# Side-chain swaps in a minibinder against RimI

A helix proline, surrounded by aromatic and aliphatic binder side chains, marks the modelled site on ribosomal protein S18 acetylase RimI from Bacillales. All structures and effects described here are computed rather than measured, and real binding may differ.

Target sequence: MIKKIDIKNETIAEELLKLQLLSYNVEAELIDFYEIPPLKDTIKTLQQCDEIFYGHYEQDGELSGVISIKVEKNVLDIHRLMVHPKHFRKGIANMLLAFVEGSEKEIDKIIVSTGTKNTPAVRFYEINGFSKTGETRITEQLSLTSFIKILH

Starting 64-residue minibinder: QEEEIELEEIAPIPVKLPDNPDVEYVVLYLRIKNGKVSWVYVLKDKDGNPLMRILWGNIYWEEQ

Predicted starting complex, target first:
């Protein structure tokens, strides 16, 4: 079940931050770089980021995945996509992506960036119809690959 | 659409980038704009001048 997260609720934000730290530590290990924003967030910064959060919930009410977005004009900007490590390979990331793509009206395109060395994420976006638009080097260890998906 | 930008230094990281040799270090900032926060990496030269800004969440050049 996918539903909008009330990030202003502190208990919900704590649950989300716990998932975020678990998921993005996996990414940090894959890219060999730990100075990334998802590992620096607090409850307060999550509540003030002006992103829309959607959560995937298991039948027992466990939060197993989150996607966050911003929508500006006709562009859907994916800011976060995370899945609890114990729930990998259940198609949760695909379900979250499909949900936001289908629920936002008048979107012309979706954009997202991920660590270039995060090979699973890069493949995930490619399989889902995203095309690479560029690559940006930030440090010796961190490069970001940017993607776009044009919608019709 | 009032503009109010504050940057707080979080993680100054020395770097050597062959493709951008003027860059000496990167700082991760928490940017505050109209009460809303975002994270930005700022690539700086040896004198602390910003050379490039990379907003976390999407990648674009921001001219300021």
């Amino acid at each position: 079940m996918i539903k909008k997260i009330d990030i202003k609720n502190e208990t919900i934000a704590e649950e989300l931050l716990k998932l975020q730290l678990l998921s993005y530590n996996v990414e940090a290990e894959l890219i060999d770089f730990y100075e990334i924003p998802p590992l620096k967030d607090t409850i307060k910064t999550l509540q003030q980021c002006d992103e829309i959060f959607y959560g995937h919930y298991e039948q027992d009410g466990e939060l197993s995945g989150v996607i966050s977005i911003k929508v500006e004009k006709n562009v859907l900007d994916i800011h976060r996509l995370m899945v609890h490590p114990k729930h990998f390979r259940k198609g949760i990331a695909n379900m979250l992506l499909a949900f936001v793509e289908g629920s936002e009206k008048e979107i012309d395109k979706i954009i997202v960036s991920t660590g270039t060395k995060n090979t699973p994420a890069v493949r995930f976006y490619e399989i889902n119809g995203f095309s690479k638009t560029g690559e940006t080097r930030i440090t010796e260890q961190l490069s970001l690959t940017s993607f776009i998906k044009i919608l019709h | 659409q009032e503009e109010e930008i504050e940057l707080e230094e979080i993680a100054p990281i020395p770097v050597k980038l062959p493709d951008n040799p003027d860059v000496e270090y990167v700082v991760l900032y928490l940017r505050i704009k109209n009460g809303k926060v975002s994270w930005v990496y700022v690539l700086k030269d040896k004198d602390g001048n910003p050379l490039m800004r990379i907003l976390w969440g999407n990648i674009y050049w921001e001219e300021q």

That proline is target Pro37, which lies against binder Leu28, Trp39, Tyr41 and Trp56. Every swap below is made in the binder, and each trial is built on and compared with the best design so far.

Trial 1. The swaps are Val15→Tyr, Asp19→Val and Val37→Leu. Val15 rests on target Thr139, and Asp19 grazes target Arg137. Val37, in strand 3, sits against target Thr45, Gln48 and Cys49, sharing a backbone hydrogen bond with the glutamine. Predicted affinity falls sharply, and the binder cannot be placed reliably. Larger side chains may crowd the site, but no single swap can be blamed.

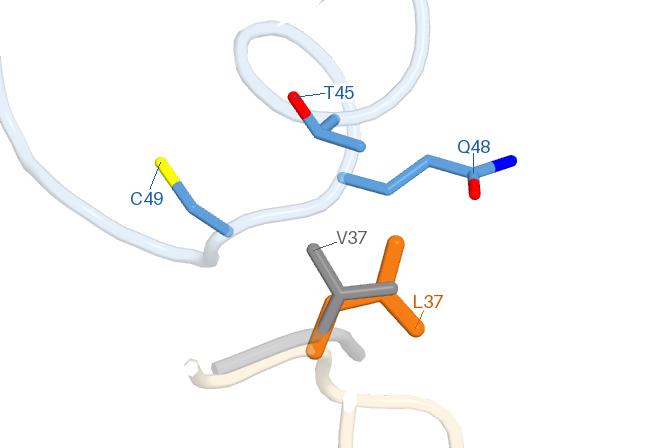
Val37→Leu, with the old side chain gray, the new one orange, and target Thr45, Gln48 and Cys49 blue. The close-ups each come from a single predicted structure, whose polar contacts are dashed; only those that persist from model to model count as bonds in the text.

Trial 2. Ala11→Val and Lys16→Arg accompany Trp39→Phe. Ala11 has no lasting contact, and Lys16 makes a backbone hydrogen bond to target Glu140. Trp39 covers target Pro37 and Lys40 and hydrogen-bonds to target Asp41. The variant is expected to be a much weaker binder, with an uncertain position. Phenylalanine is smaller and lacks the indole NH, which may contribute.

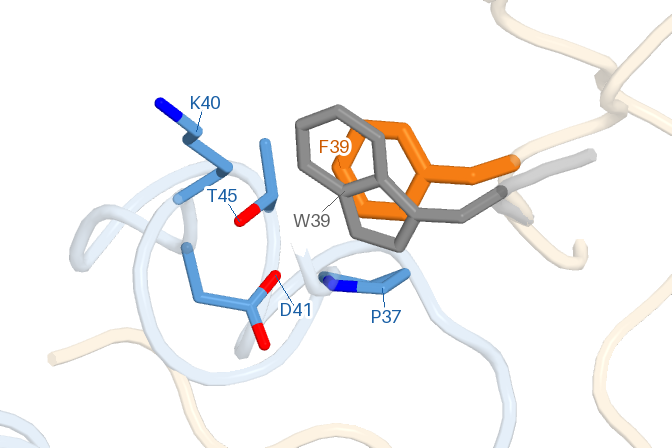
Trp39→Phe overlaid on the earlier pose, beside target Pro37, Lys40, Asp41 and Thr45.

Trial 3. This trial combines Val15→Arg, Val26→Tyr and Ile54→Phe. Val15 meets target Thr139, Val26 brushes target Ile138 and Thr139, and Ile54, in strand 4, lies on target Thr136 and Ile138. Predicted affinity falls steeply, and no dependable complex emerges. All the replacements add bulk against one stretch of RimI, so crowding is plausible.

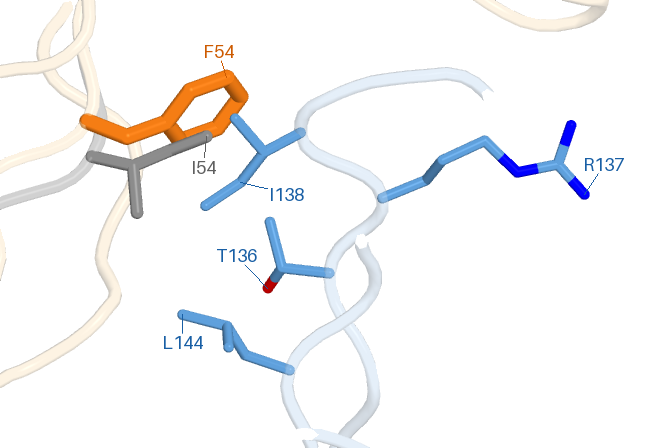
Ile54→Phe near target Thr136, Arg137, Ile138 and Leu144.

Trial 4. Leu17→Phe is paired with Tyr41→Gln. Loop residue Leu17 touches target Arg137 and Thr139. Tyr41, in strand 3, hydrogen-bonds to the backbone of target Glu35 and nestles among target Pro37, Ile138 and Leu142. A far weaker binder is expected, and its placement is unclear. Glutamine can hydrogen-bond but probably cannot replace a ring against these nonpolar residues.

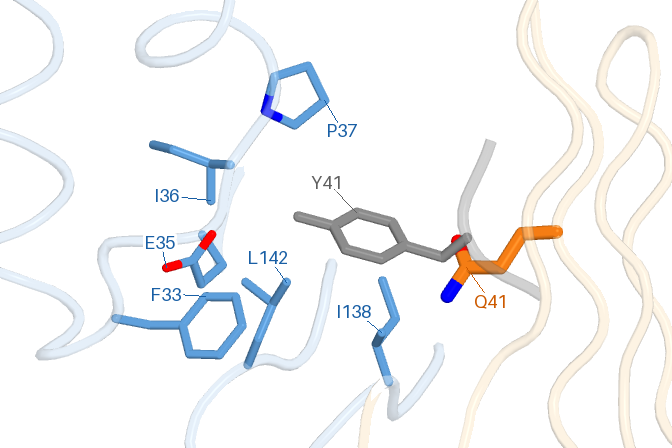
Tyr41→Gln overlaid on the earlier pose, among target Glu35, Pro37, Ile138 and Leu142.

Trial 5. Leu30→Lys alters a strand 2 residue lying on target Thr45, and Asn58→Ser a loop residue that touches and hydrogen-bonds to target Asp77. Predicted affinity rises, and both swaps are carried forward. Ser58 keeps the hydrogen bond, while Lys30 only grazes the threonine. Binder Glu9 gains target Lys40, Trp39 gains target Thr45, and Val37 loses target Cys49. A more compact hydrogen-bond donor or this repacking could explain the gain.

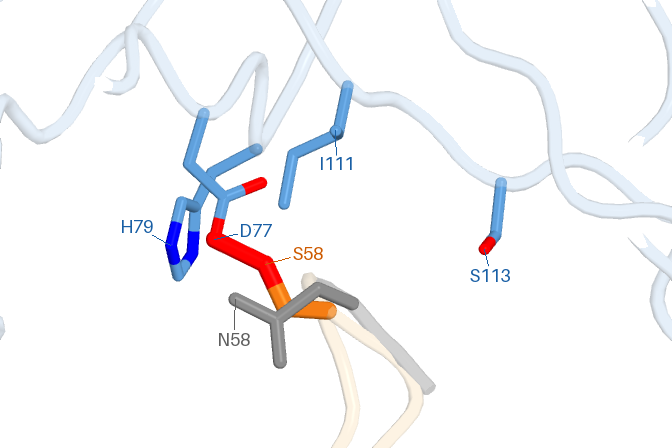
Asn58→Ser near target Asp77, His79, Ile111 and Ser113.

Trial 6. The swaps are Leu28→Asn and Ile59→Glu. Leu28, in strand 2, rests on target Pro37, and loop residue Ile59 skims target Ser113, Thr136 and Ser146. Predicted affinity falls greatly, leaving no trustworthy arrangement. A polar amide may suit the proline ring poorly, though the added charge could also matter.

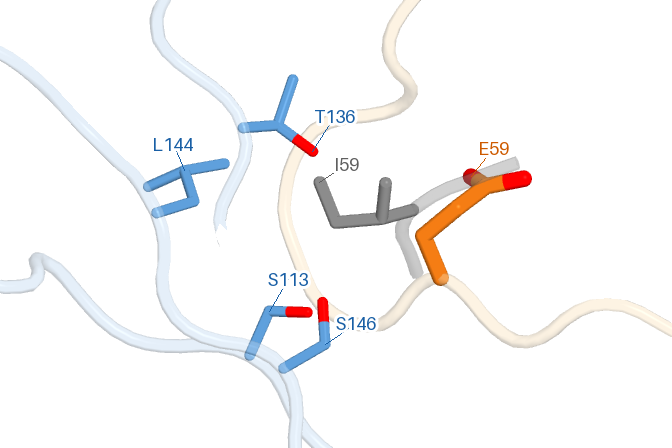
Ile59→Glu near target Ser113, Thr136, Leu144 and Ser146.

Trial 7. Ile10→Ala comes with Trp56→Asn. Ile10 touches target Glu35, and Trp56 spans target Ile36, Pro37, Pro38 and Leu144 from a loop. This design is expected to be a weaker binder. Ala10 hardly reaches the glutamate, and Asn56 retains only target Pro37. Lost nonpolar coverage is the likely cost.

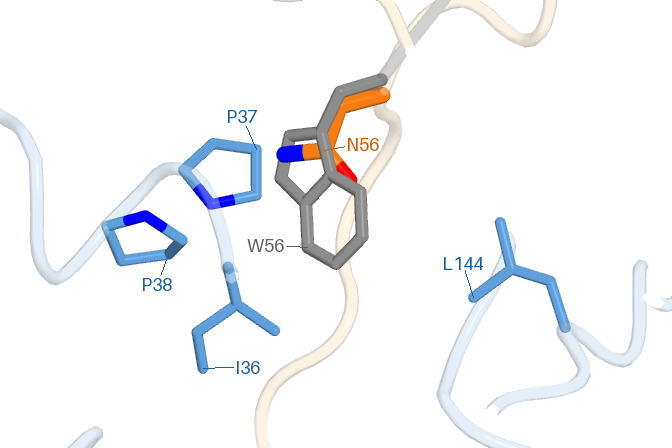
Trp56→Asn beside target Ile36, Pro37, Pro38 and Leu144.

Trial 8. Glu9→Asp shortens a residue touching target Lys40, and Val26→Tyr enlarges one now lying on target Ile138 and Thr139. Predicted affinity falls heavily, and the binding position is unresolved. Tyr26 also features in trial 3, suggesting too little room for a ring, although neither trial isolates it.

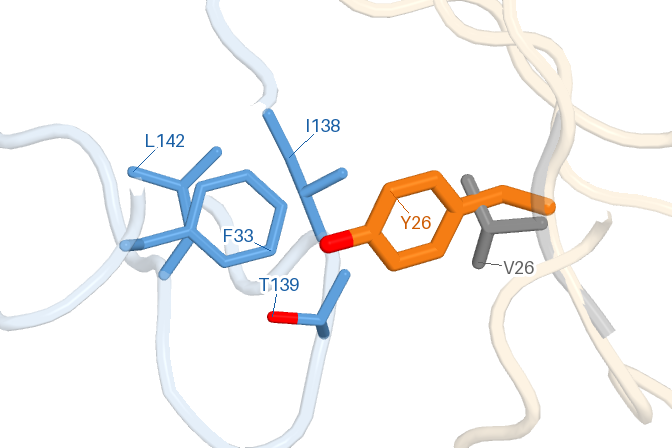
Val26→Tyr overlaid on the earlier pose, near target Phe33, Ile138, Thr139 and Leu142.

Trial 9. Lys30→Leu reverts the residue grazing target Thr45, while Ser58→Pro replaces the hydrogen-bond partner of target Asp77. Predicted affinity falls. Leu30 settles back on the threonine, and the neighbouring contact changes of trial 5 reverse. Pro58 touches target Asp77, Ile78 and His79 but cannot donate a hydrogen bond. Either change could account for the decline.

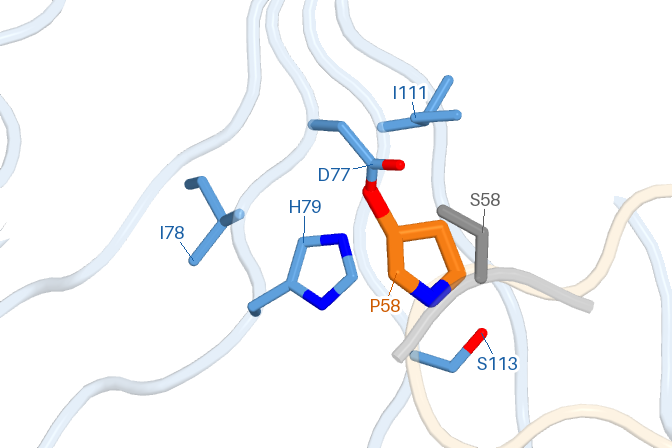
Ser58→Pro beside target Asp77, Ile78 and His79.

Trial 10. Lys36→Arg, Tyr41→Arg and Ile54→Leu are made together. Lys36 forms a salt bridge with target Asp50, Tyr41 engages target Glu35, Pro37, Ile138 and Leu142, and Ile54 meets target Thr136 and Ile138. The result is expected to be a much weaker binder and has no reliable placement. A charge in the nonpolar surroundings of position 41 is the leading suspect, since the other swaps are conservative.

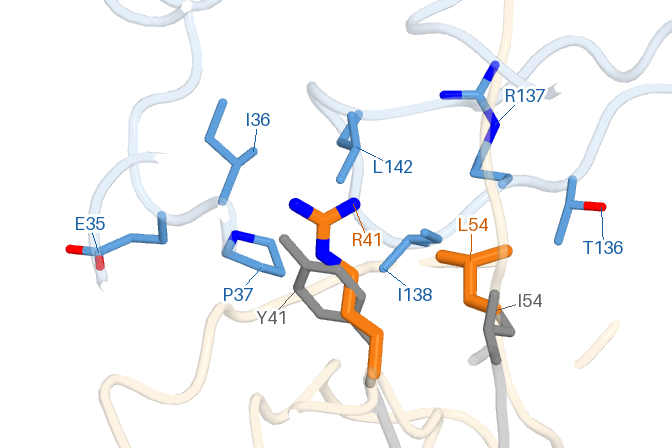
Tyr41→Arg and Ile54→Leu overlaid on the earlier pose, near target Glu35, Pro37, Thr136, Ile138 and Leu142.

Trial 11. Pro12→Arg in strand 1 and Ile32→Thr in strand 2 change residues without persistent target contacts. Predicted affinity rises, making this the best design so far. Neither new residue engages RimI, but binder Ile10 replaces Glu9 on target Lys40, Ala11 takes over target Glu35, and Leu17 adds target Glu140. Removing a proline may let strand 1 settle differently, an indirect effect at most.

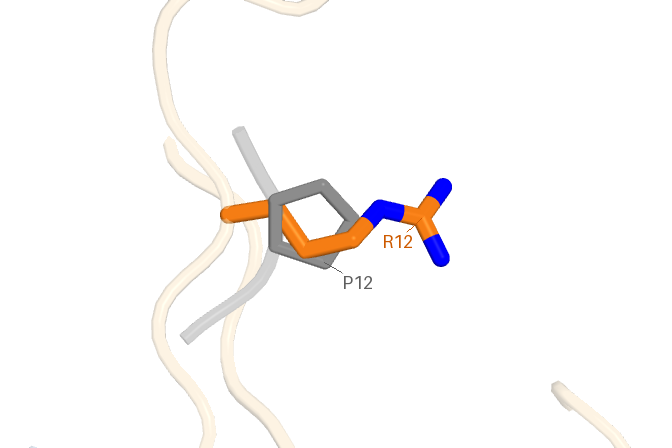
Pro12→Arg, with no target residue near enough to be drawn.

Trial 12. The swaps are Ile13→Leu, Val15→Lys and Lys30→His. The old residues touch target Phe33, Thr139 and, faintly, Thr45, respectively. Predicted affinity falls sharply. Leu13 adds target Glu35 and Thr139, and His30 rests on target Thr45. However, Lys15 leaves the surface, Ala11 loses target Glu35, and Lys16 loses its backbone bond to target Glu140. Disturbing this loop may outweigh the gains, which include a salt bridge from binder Asp19 to target Arg137.

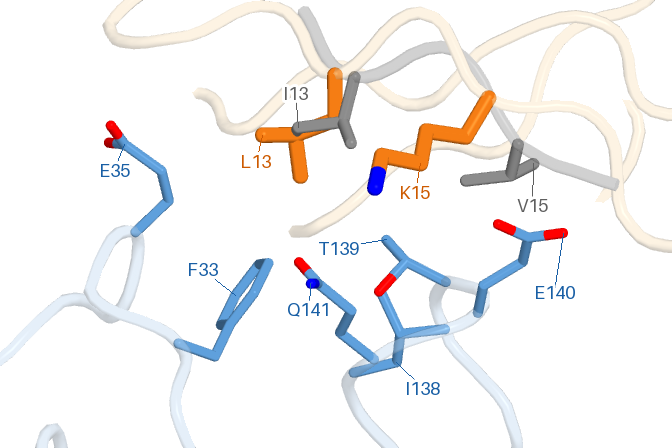
Ile13→Leu and Val15→Lys near target Phe33, Glu35, Thr139 and Glu140.

Trial 13. This trial combines Ser38→Asp, Met52→Lys and Trp61→Ile, in strands 3, 4 and 5. Only Met52 reaches RimI, brushing target Thr136. The variant is expected to be a stronger binder, and all three swaps are kept. Ile61 now brushes that threonine, while Asp38 and Lys52 make no lasting contact. The contacts do not explain the gain.

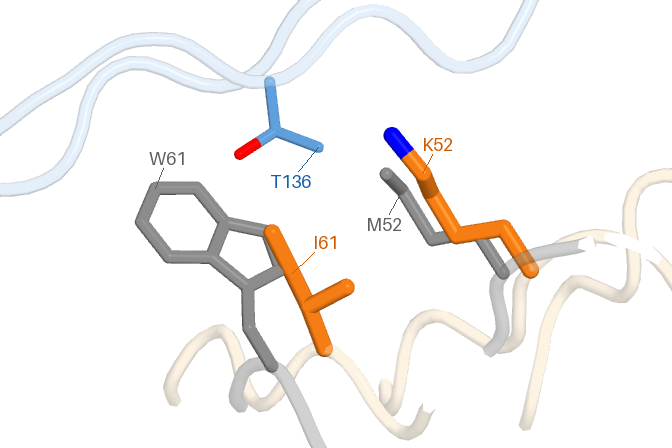
Trp61→Ile and Met52→Lys near target Thr136.

Trial 14. Ala11→Asn is joined by Leu17→Phe. Ala11 lies on target Glu35, and Leu17 on target Arg137, Thr139 and Glu140. Predicted affinity falls. Asn11 adds a hydrogen bond to target Glu35, and Phe17 keeps the same partners. Elsewhere, despite some new contacts, binder Leu28 leaves target Pro37 and Ser58 loses its bond to target Asp77, suggesting an unfavorable shift of the binder.

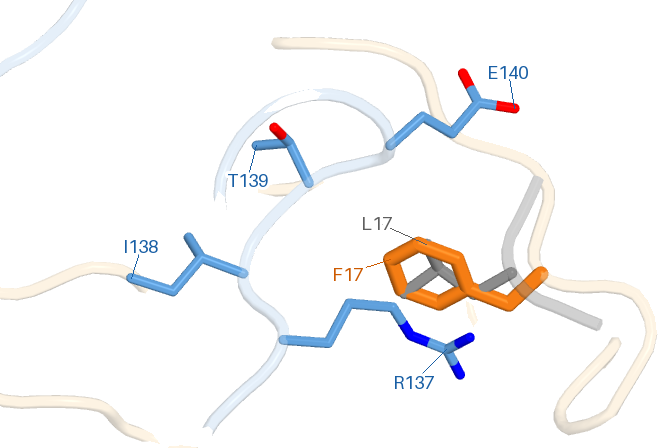
Leu17→Phe beside target Arg137, Ile138, Thr139 and Glu140.

Trial 15. The swaps are Lys16→Arg, Leu17→Met and Tyr41→Gln. Lys16 has its backbone bond to target Glu140, Leu17 meets target Arg137, Thr139 and Glu140, and Tyr41 contacts target Glu35, Pro37, Ile138 and Leu142. A far weaker binder is expected, with no well-defined complex. Every variant lacking Tyr41 behaves this way, which points to the tyrosine without isolating it.

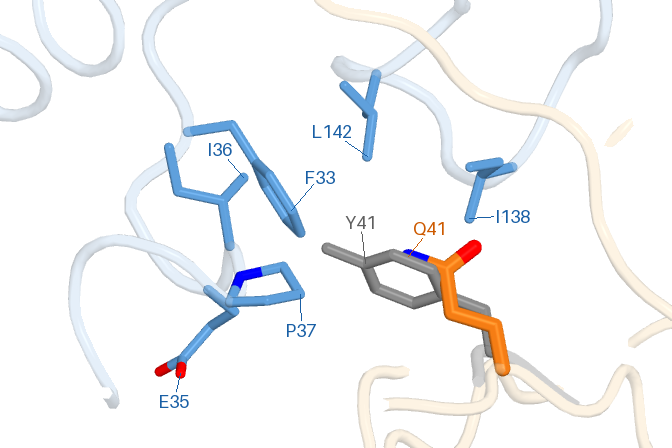
Tyr41→Gln overlaid on the earlier pose, near target Phe33, Glu35, Pro37, Ile138 and Leu142.

Trial 16. Pro50→Val changes a loop residue with no regular target partner, and Ile59→Val trims one resting on target Ser113 and Leu144. Predicted affinity is essentially unchanged, and the swaps are not kept. Val59 only skims the serine, so close packing here appears to contribute little.

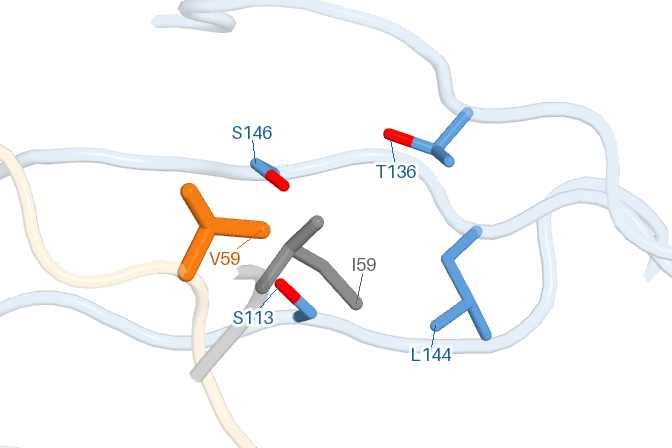
Ile59→Val near target Ser113, Thr136, Leu144 and Ser146.

Trial 17. Leu17→Met is paired with Ile59→Lys. Leu17 touches target Arg137, Thr139 and Glu140, and Ile59 touches target Ser113 and Leu144. Predicted affinity holds about level, and the best design so far stands. Met17 keeps the arginine and threonine, while Lys59 grazes target Ile111, Ser113, Thr133 and Ser146. The hydrogen bonds from binder Lys16 and Ser58 disappear, suggesting that neither is indispensable.

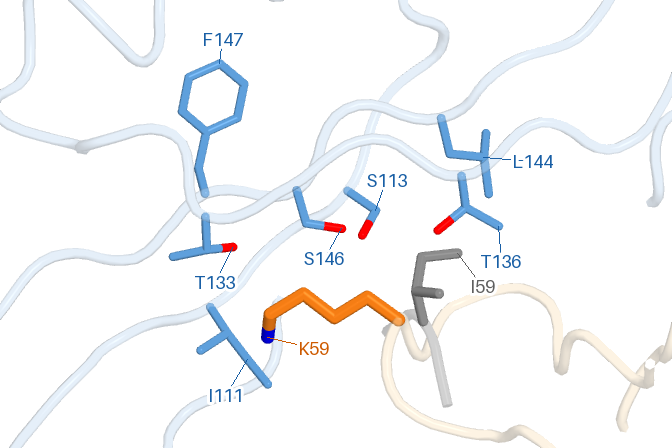
Ile59→Lys near target Ile111, Ser113, Thr133 and Ser146.

The best design overall comes from trial 13 and is expected to be a much stronger binder than the start, with a confidently modelled interface. It carries Pro12→Arg, Leu30→Lys, Ile32→Thr, Ser38→Asp, Met52→Lys, Asn58→Ser and Trp61→Ile.

Final sequence: QEEEIELEEIARIPVKLPDNPDVEYVVLYKRTKNGKVDWVYVLKDKDGNPLKRILWGSIYIEEQ

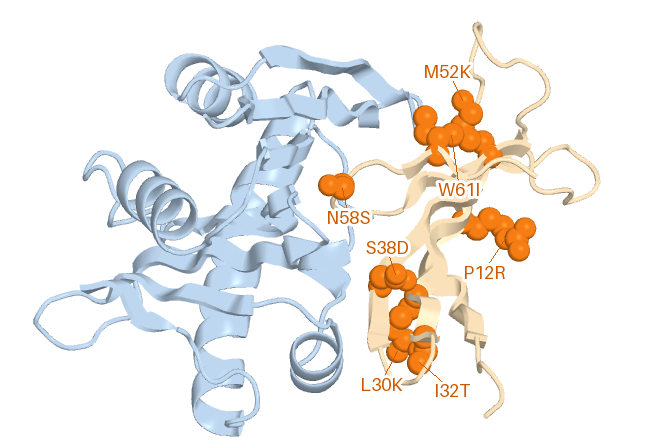
The final complex, with RimI pale blue, the binder pale orange, and side chains that differ from the start as orange spheres.

Because swaps always come in groups, preferences at single positions remain inferences. The predictions favor nonpolar cover around target Pro37 from binder Leu28, Trp39, Tyr41 and Trp56, with the tyrosine also bonding to the backbone of target Glu35. Along target Thr136 to Glu140, they favor aliphatic residues at binder positions 15, 17, 26 and 54. Binder Lys36 and Val37 supply a salt bridge and a backbone hydrogen bond, and a small donor at position 58 appears to suit target Asp77. Binder position 59 tolerates valine or lysine.

The predicted gains come with changes at the rim of the interface or away from it. The predictions favor leaving the core intact and avoiding glutamine or arginine at binder position 41, smaller or polar replacements around target Pro37, and aromatic or long charged side chains at binder positions 15, 26 and 54.